The target was Ybl138 from Escherichia coli: MGRFQDGFRNGKKNIVSYYGNLLRVYLSSPVWSLVNYSLRHSQLESVSGFIAYRQKQMHTLKEIIAKPRLTGREFHDVRKIISQQVSYYDTLRSLDPENKEALQISRFLAAINGLMGDKHDDMVADDMENRQSYDAPMALDSDIRQRLELLISRFPL

The starting minibinder was: DELFLRMVENLAGNMKTSLYYMKKALDETPPEAYPEDRAFYNEAYSKYEILVAFAKRLKAKIEAAQ

A model of the two together, with the target as the first chain:
């Protein structure tokens, strides 16, 4: 009887304990042994290294688009960074479906990735047909540049 | 490597669901309630982030080898 008046507050304890116990089971999974082994003996990085890697990607993006003209190779490198950010935010949306900011960023990135994909296809075709060299510096389309600059300024991570 | 990736992704998905509901329950309580469970949640979430990052890099490694 001593705990009856605490029943409302203790109702969340059952839910917290249930999922906490499930997490303890998942953290005991043999898959974790394989992951930890790979992390100790592989070139894959820790969480801190992952964060540093993402920061380096955004820094590289900023440096490349600071140039008034990009080669096809530089354009492709920027697109690769964007594509990896699309993957990251798609994963984050799956993990946190109520995160409206992640949804907005994901949709914004997907649009940029599509525009750059279309432009890259055009650049390859132009090179193959000798209309424009892929390796020659080219002005970055103002719409694409604007979106990339907004991404850098608003989401610097 | 593809079988390993599927195992990691399945584990991450299971952890995601449990972390989501545990956080919802904790957020409905005062911040000082369940301090040990909150600490464990934070630790588990950090490990989950490692697992997701690992899965993503493993997937990229597999795709690069194709």
């Amino acid at each position: 009887m001593g705990r009856f008046q605490d029943g409302f507050r203790n109702g969340k304890k059952n839910i917290v304990s249930y999922y906490g116990n499930l997490l303890r089971v998942y953290l005991s999974s043999p898959v974790w042994s394989l992951v930890n082994y790979s992390l100790r003996h592989s070139q894959l990085e820790s969480v801190s290294g992952f964060i540093a890697y993402r920061q380096k990607q955004m820094h590289t993006l900023k440096e490349i688009i600071a140039k008034p003209r990009l080669t096809g190779r530089e354009f492709h490198d920027v697109r690769k960074i964007i594509s990896q950010q699309v993957s990251y935010y798609d994963t984050l949306r799956s993990l946190d479906p109520e995160n409206k900011e992640a949804l907005q960023i994901s949709r914004f990135l997907a649009a940029i990735n599509g525009l750059m994909g279309d432009k890259h296809d055009d650049m390859v075709a132009d090179d193959m047909e000798n209309r424009q060299s892929y390796d020659a510096p080219m002005a970055l389309d103002s719409d694409i540049r604007q979106r990339l600059e907004l991404l850098i300024s608003r989401f610097p991570l | 490597d593809e079988l390993f990736l599927r195992m990691v992704e399945n584990l991450a998905g299971n952890m995601k669901t449990s972390l989501y509901y545990m956080k919802k329950a904790l957020d409905e309580t005062p911040p000082e309630a369940y301090p040990e469970d909150r600490a464990f949640y934070n630790e588990a979430y950090s490990k989950y982030e490692i697992l997701v990052a690992f899965a993503k890099r493993l997937k990229a490694k597999i795709e690069a080898a194709q």

All structures and effects on binding were computed, not measured, each outcome reflecting an assessment of the predicted interface.

## Mutant 1

The binder substitutions Y34F, D37W and K56N were together predicted to stabilize the complex, and this mutant became the baseline. In the loop, F34 gave up tyrosine's hydrogen bonds to the target backbone and lay against target R9, K12 and K13. In helix 2, D37 had reached only target V16, whereas W37 also covered S17, G20 and R24. Position 56 lost a marginal contact with target Q84. Broader surface burial may explain the gain, although no substitution was tested alone.

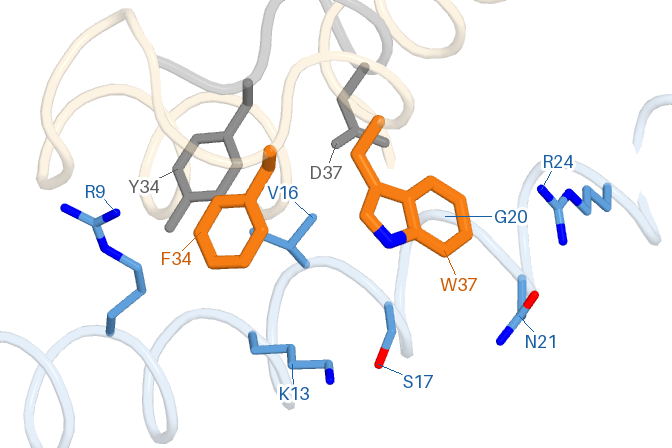
Y34F and D37W, with old side chains in gray, new ones in orange, and target residues including R9, K13, V16 and R24 in blue. Throughout, dashed lines are the polar contacts of just the one model drawn; the text counts only contacts that most of the models share.

## Mutant 2

Pairing F4L in helix 1 with L51Y in helix 2 gave a predicted loss, and neither was kept. F4 had rested on target L34 and V35, but the smaller leucine only grazed V35 and S38. Y51 retained target W32 while losing V35, and binder L11 and K47 both lost W32. New contacts elsewhere, including a hydrogen bond to target T91, apparently did not offset the thinner hydrophobic packing.

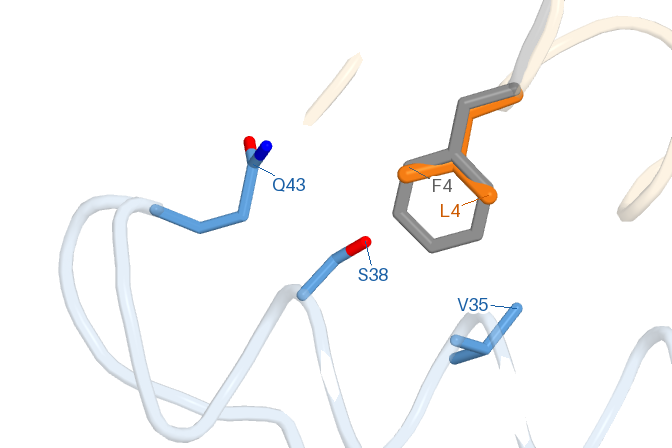
F4L near target V35, S38 and Q43, with the old binder superimposed on the new pose.

## Mutant 3

L11F, L51K and R57K were predicted to be strongly deleterious and were discarded. The mutant could not be placed reliably, so only the old contacts offered clues. Binder L11, in helix 1, had nestled among target Y26, S29, V31 and W32, while L51 met W32 and V35, and R57 hydrogen-bonded to S42. A rigid ring at 11 or a charge at 51 could have disrupted this largely nonpolar patch.

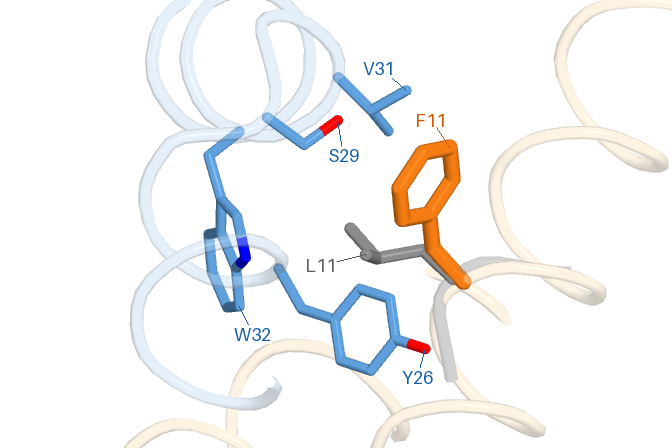
L11F overlaid on the baseline pose, among target Y26, S29, V31 and W32.

## Mutant 4

A large predicted loss followed S18T, L26V and F54W, leaving the baseline unchanged. No dependable arrangement of the chains emerged. In helix 1, S18 had contacted target Y19 and L23, and L26 had contacted V16. Both replacements are β-branched, a shape that helices tend to disfavor. In helix 2, tryptophan may have been too large for the site F54 occupied against target V35, S38 and L39.

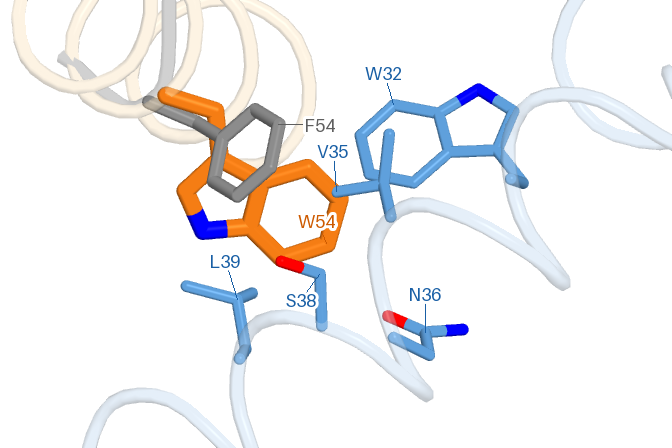
F54W overlaid on the baseline pose, beside target V35, S38 and L39.

## Mutant 5

The helix 1 substitutions L11Q and A25G were predicted to destabilize the complex severely and were dropped. The binder's placement became uncertain. Glutamine would bring a polar amide to the surface around target V31 and W32, while glycine would remove the methyl group that had touched target I15 and could also loosen the helix.

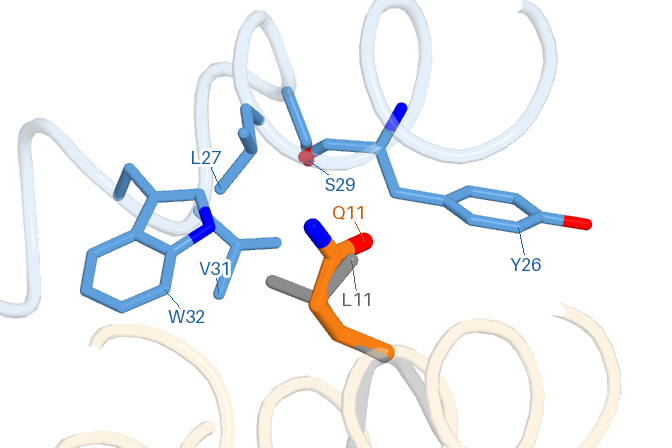
L11Q mapped onto the baseline pose, with target Y26, S29, V31 and W32.

## Mutant 6

F4L, this time with L51I, was predicted to be harmful, and the baseline stood. Binder L4 made only glancing contact with target L34, and I51 kept target W32 but lost V35. As in mutant 2, poorer coverage of V35 was a plausible cause, but both mutants also altered position 51, so F4L could not be blamed alone.

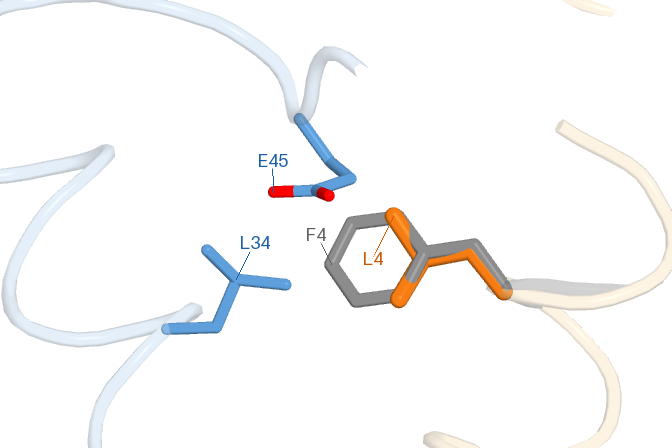
F4L near target L34 and E45, with the old binder superimposed on the new pose.

## Mutant 7

Combining M15F in helix 1 with A44D in helix 2 produced a large predicted loss, and the pair was rejected. No reliable complex was obtained. M15 had lain against target L23, Y26 and L27, and A44 had sat at the edge of the same two leucines. A carboxylate would probably be costly to bury there, and phenylalanine is less adaptable than methionine.

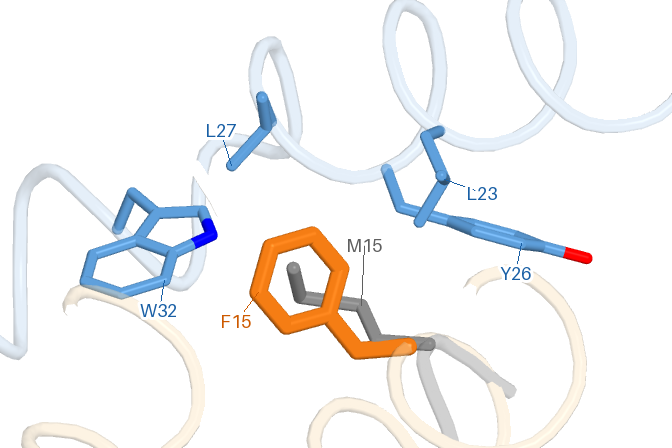
M15F mapped onto the baseline pose, with target L23, Y26, L27 and W32.

## Mutant 8

Y21F and F54M were predicted to be beneficial, and both entered the baseline. In helix 1, F21 preserved the contact with target Y19, suggesting that the hydroxyl was dispensable. M54 kept target S38 and L39 but released V35. Elsewhere, binder K16 formed a salt bridge with target D96, and binder E9 and Y48 reached target L95 and L92, respectively. The flexible methionine may have let the binder settle toward this second surface, although its effect was not isolated.

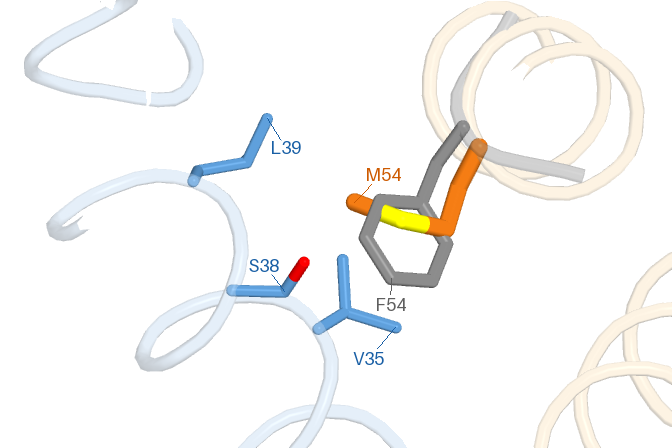
F54M beside target V35, S38 and L39, with the old binder superimposed on the new pose.

## Mutant 9

M15F with E49D was predicted to destabilize the complex and was not retained. Binder F15 touched the same target residues as methionine, so its contacts explained little. In helix 2, the shorter D49 lost the salt bridge to target R54 and most of the contact with Y88, a plausible source of the loss. The milder outcome than in mutant 7 hinted that A44D had been damaging there, though the baselines differed.

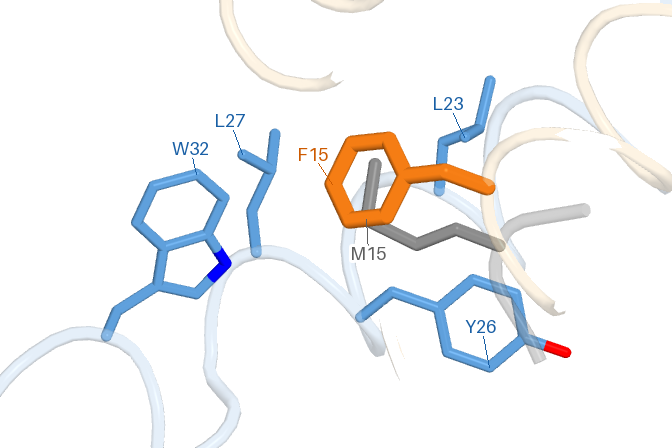
M15F against target L23, Y26, L27 and W32.

## Mutant 10

The helix 2 substitutions S46Y, I50H and A53M gave a predicted loss and were set aside. Position 46 lost target I51, and H50 merely brushed target L39, whereas isoleucine had engaged V47 and F50. M53 still met target F50, but the binder as a whole shifted. The more polar histidine was probably a poor match for this hydrophobic surface.

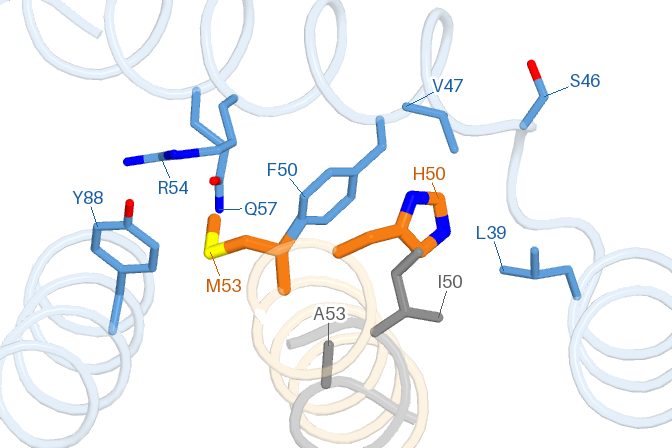
I50H and A53M near target L39, V47, F50 and Y88.

## Mutant 11

L11W and S18I were predicted to be deleterious, so the baseline was unchanged. Binder W11 exchanged target S29 and W32 for V35, while I18 added target L22 and Y26. Binder F4 and M7 lost their contacts with target V31, L34 and V35. The bulky indole may have fitted less well than leucine, but the mixed contact changes gave no clear explanation.

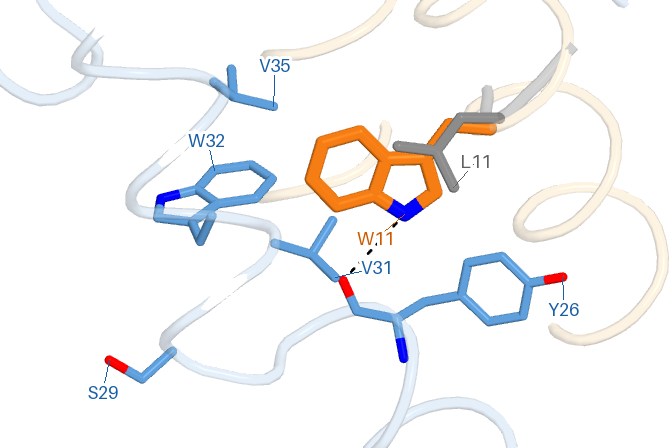
L11W among target Y26, S29, V31, W32 and V35.

## Mutant 12

A33P and W37F yielded a predicted gain and were carried forward. P33 made no stable target contact, and F37 retained only target V16. Binder F4 moved from target L34 and V35 to L39 and S42, binder M7 left V31, and binder D1 hydrogen-bonded to S42. The old F4 and M7 contacts were therefore apparently dispensable. Proline may have stiffened the loop, but the local contacts did not account for the gain.

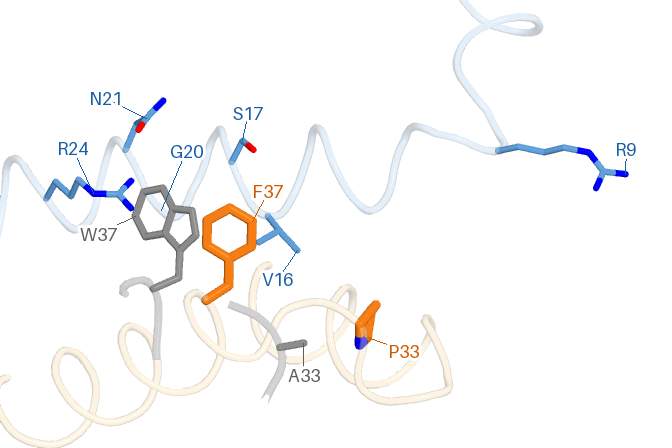
W37F and A33P with target R9, V16, S17, G20 and R24.

## Mutant 13

E9D, F37A and R57N were predicted to be very harmful, and none was adopted. The binding geometry was unresolved. Each substitution shortened an interacting side chain: E9 had touched target L95, F37 had covered V16, and R57 had lain along L44 and F50 while forming a salt bridge with E45. Lost reach, together with the lost charge at 57, was a likely cause.

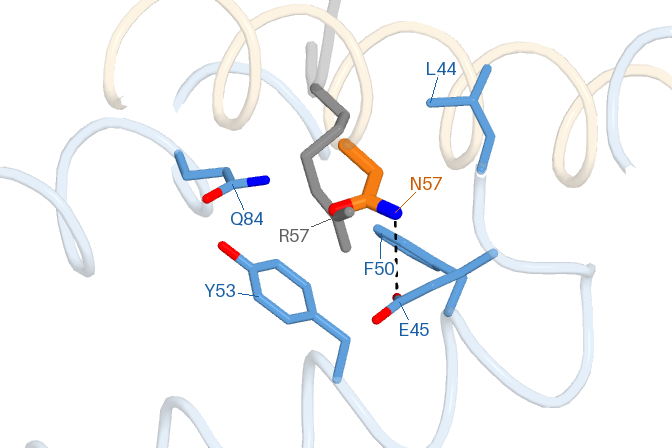
R57N near target L44, E45 and F50.

## Mutant 14

Introducing D1N and F40N led to a large predicted loss, and the baseline stood. The chains adopted no trustworthy arrangement. Binder F40, in helix 2, had spanned target G20, L23, R24 and L27, where the glycine leaves room for a ring. A small polar replacement there seemed more disruptive than the change at the N-terminus, where asparagine could in principle still hydrogen-bond to target S42.

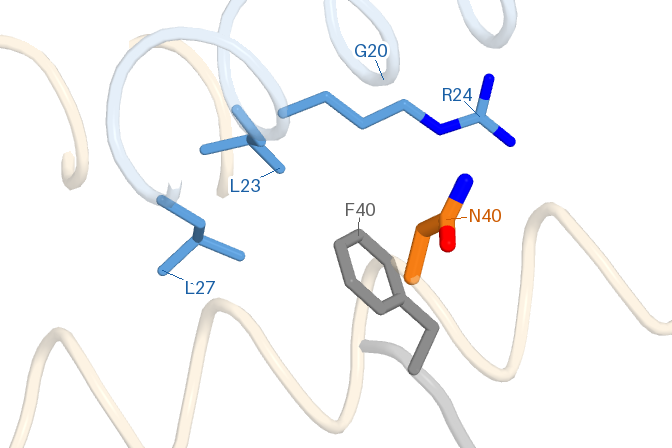
F40N facing target G20, L23, R24 and L27.

## Mutant 15

V52D and A53L, adjacent in helix 2, were predicted to destabilize the complex greatly and were discarded. The binder could not be positioned with confidence. V52 had been surrounded by target Y88, T91, L92 and L95, and A53 had fitted against target F50 and Y88. Burying a charge at the first site or crowding the second could explain the result.

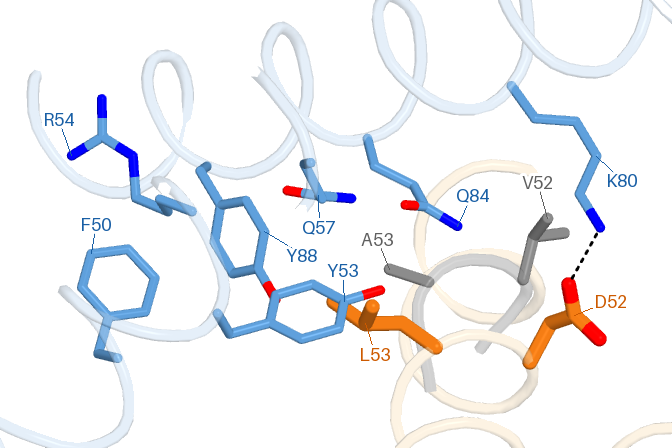
A53L and V52D near target F50, Y53, R54 and Y88.

## Mutant 16

K16E with K47R was predicted to be strongly deleterious, and neither was kept. No convincing binding mode remained. Reversing the charge at 16, in helix 1, would turn the salt bridge with target D96 into a repulsion. In helix 2, K47 had lain against target L27 and W32, where arginine's broader head group may also have fitted poorly.

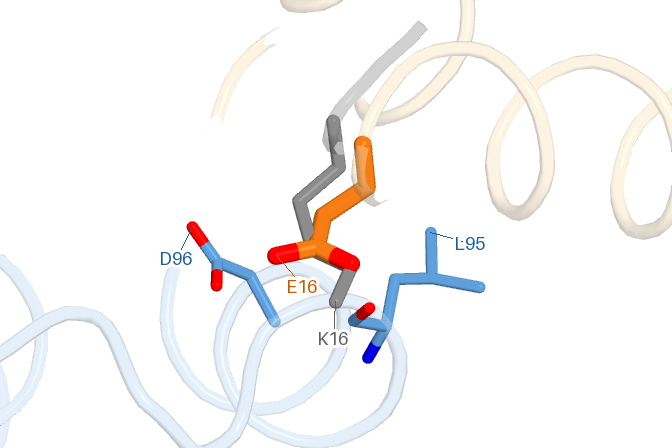
K16E beside target L95 and D96.

## The resulting design

Mutant 12 was the best design overall, with a large predicted gain over the start. It carried Y21F, A33P, Y34F, D37F, F54M and K56N. In its confidently modelled interface, binder M54 contacted target V35, L39, V47 and F50, and binder N56 hydrogen-bonded to target S87 and T91.

Its sequence was: DELFLRMVENLAGNMKTSLYFMKKALDETPPEPFPEFRAFYNEAYSKYEILVAMANRLKAKIEAAQ

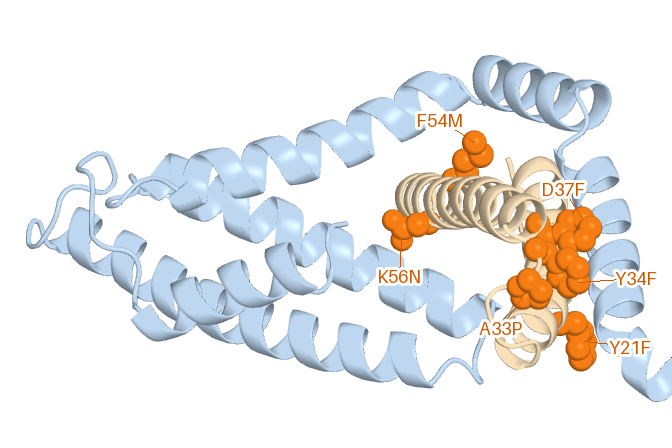
The final complex, with the target in pale blue, the binder in pale orange and side chains that differ from the start as orange spheres.

The predictions favored two helices presenting closely fitted hydrophobic side chains, although substitutions always came in groups and individual preferences remain inferences. Aliphatic residues suited binder positions 11, 15 and 51, facing the target stretch from L23 to W32, and positions 50 and 52, facing target F50 and L92, respectively. Phenylalanine suited binder positions 21, 34, 37 and 40, along the target helix from K13 to L27. A small residue was favored at 53 and a flexible one at 54. Around this core, the predictions favored positive charges at binder 16 and 57, opposite target D96 and E45.

They disfavored mutants with polar or charged residues at binder 11, 40, 44 or 50–52, added bulk at 11, 15, 18, 53 or 54, shortened side chains at 4, 49 or 57, or a negative charge facing target D96.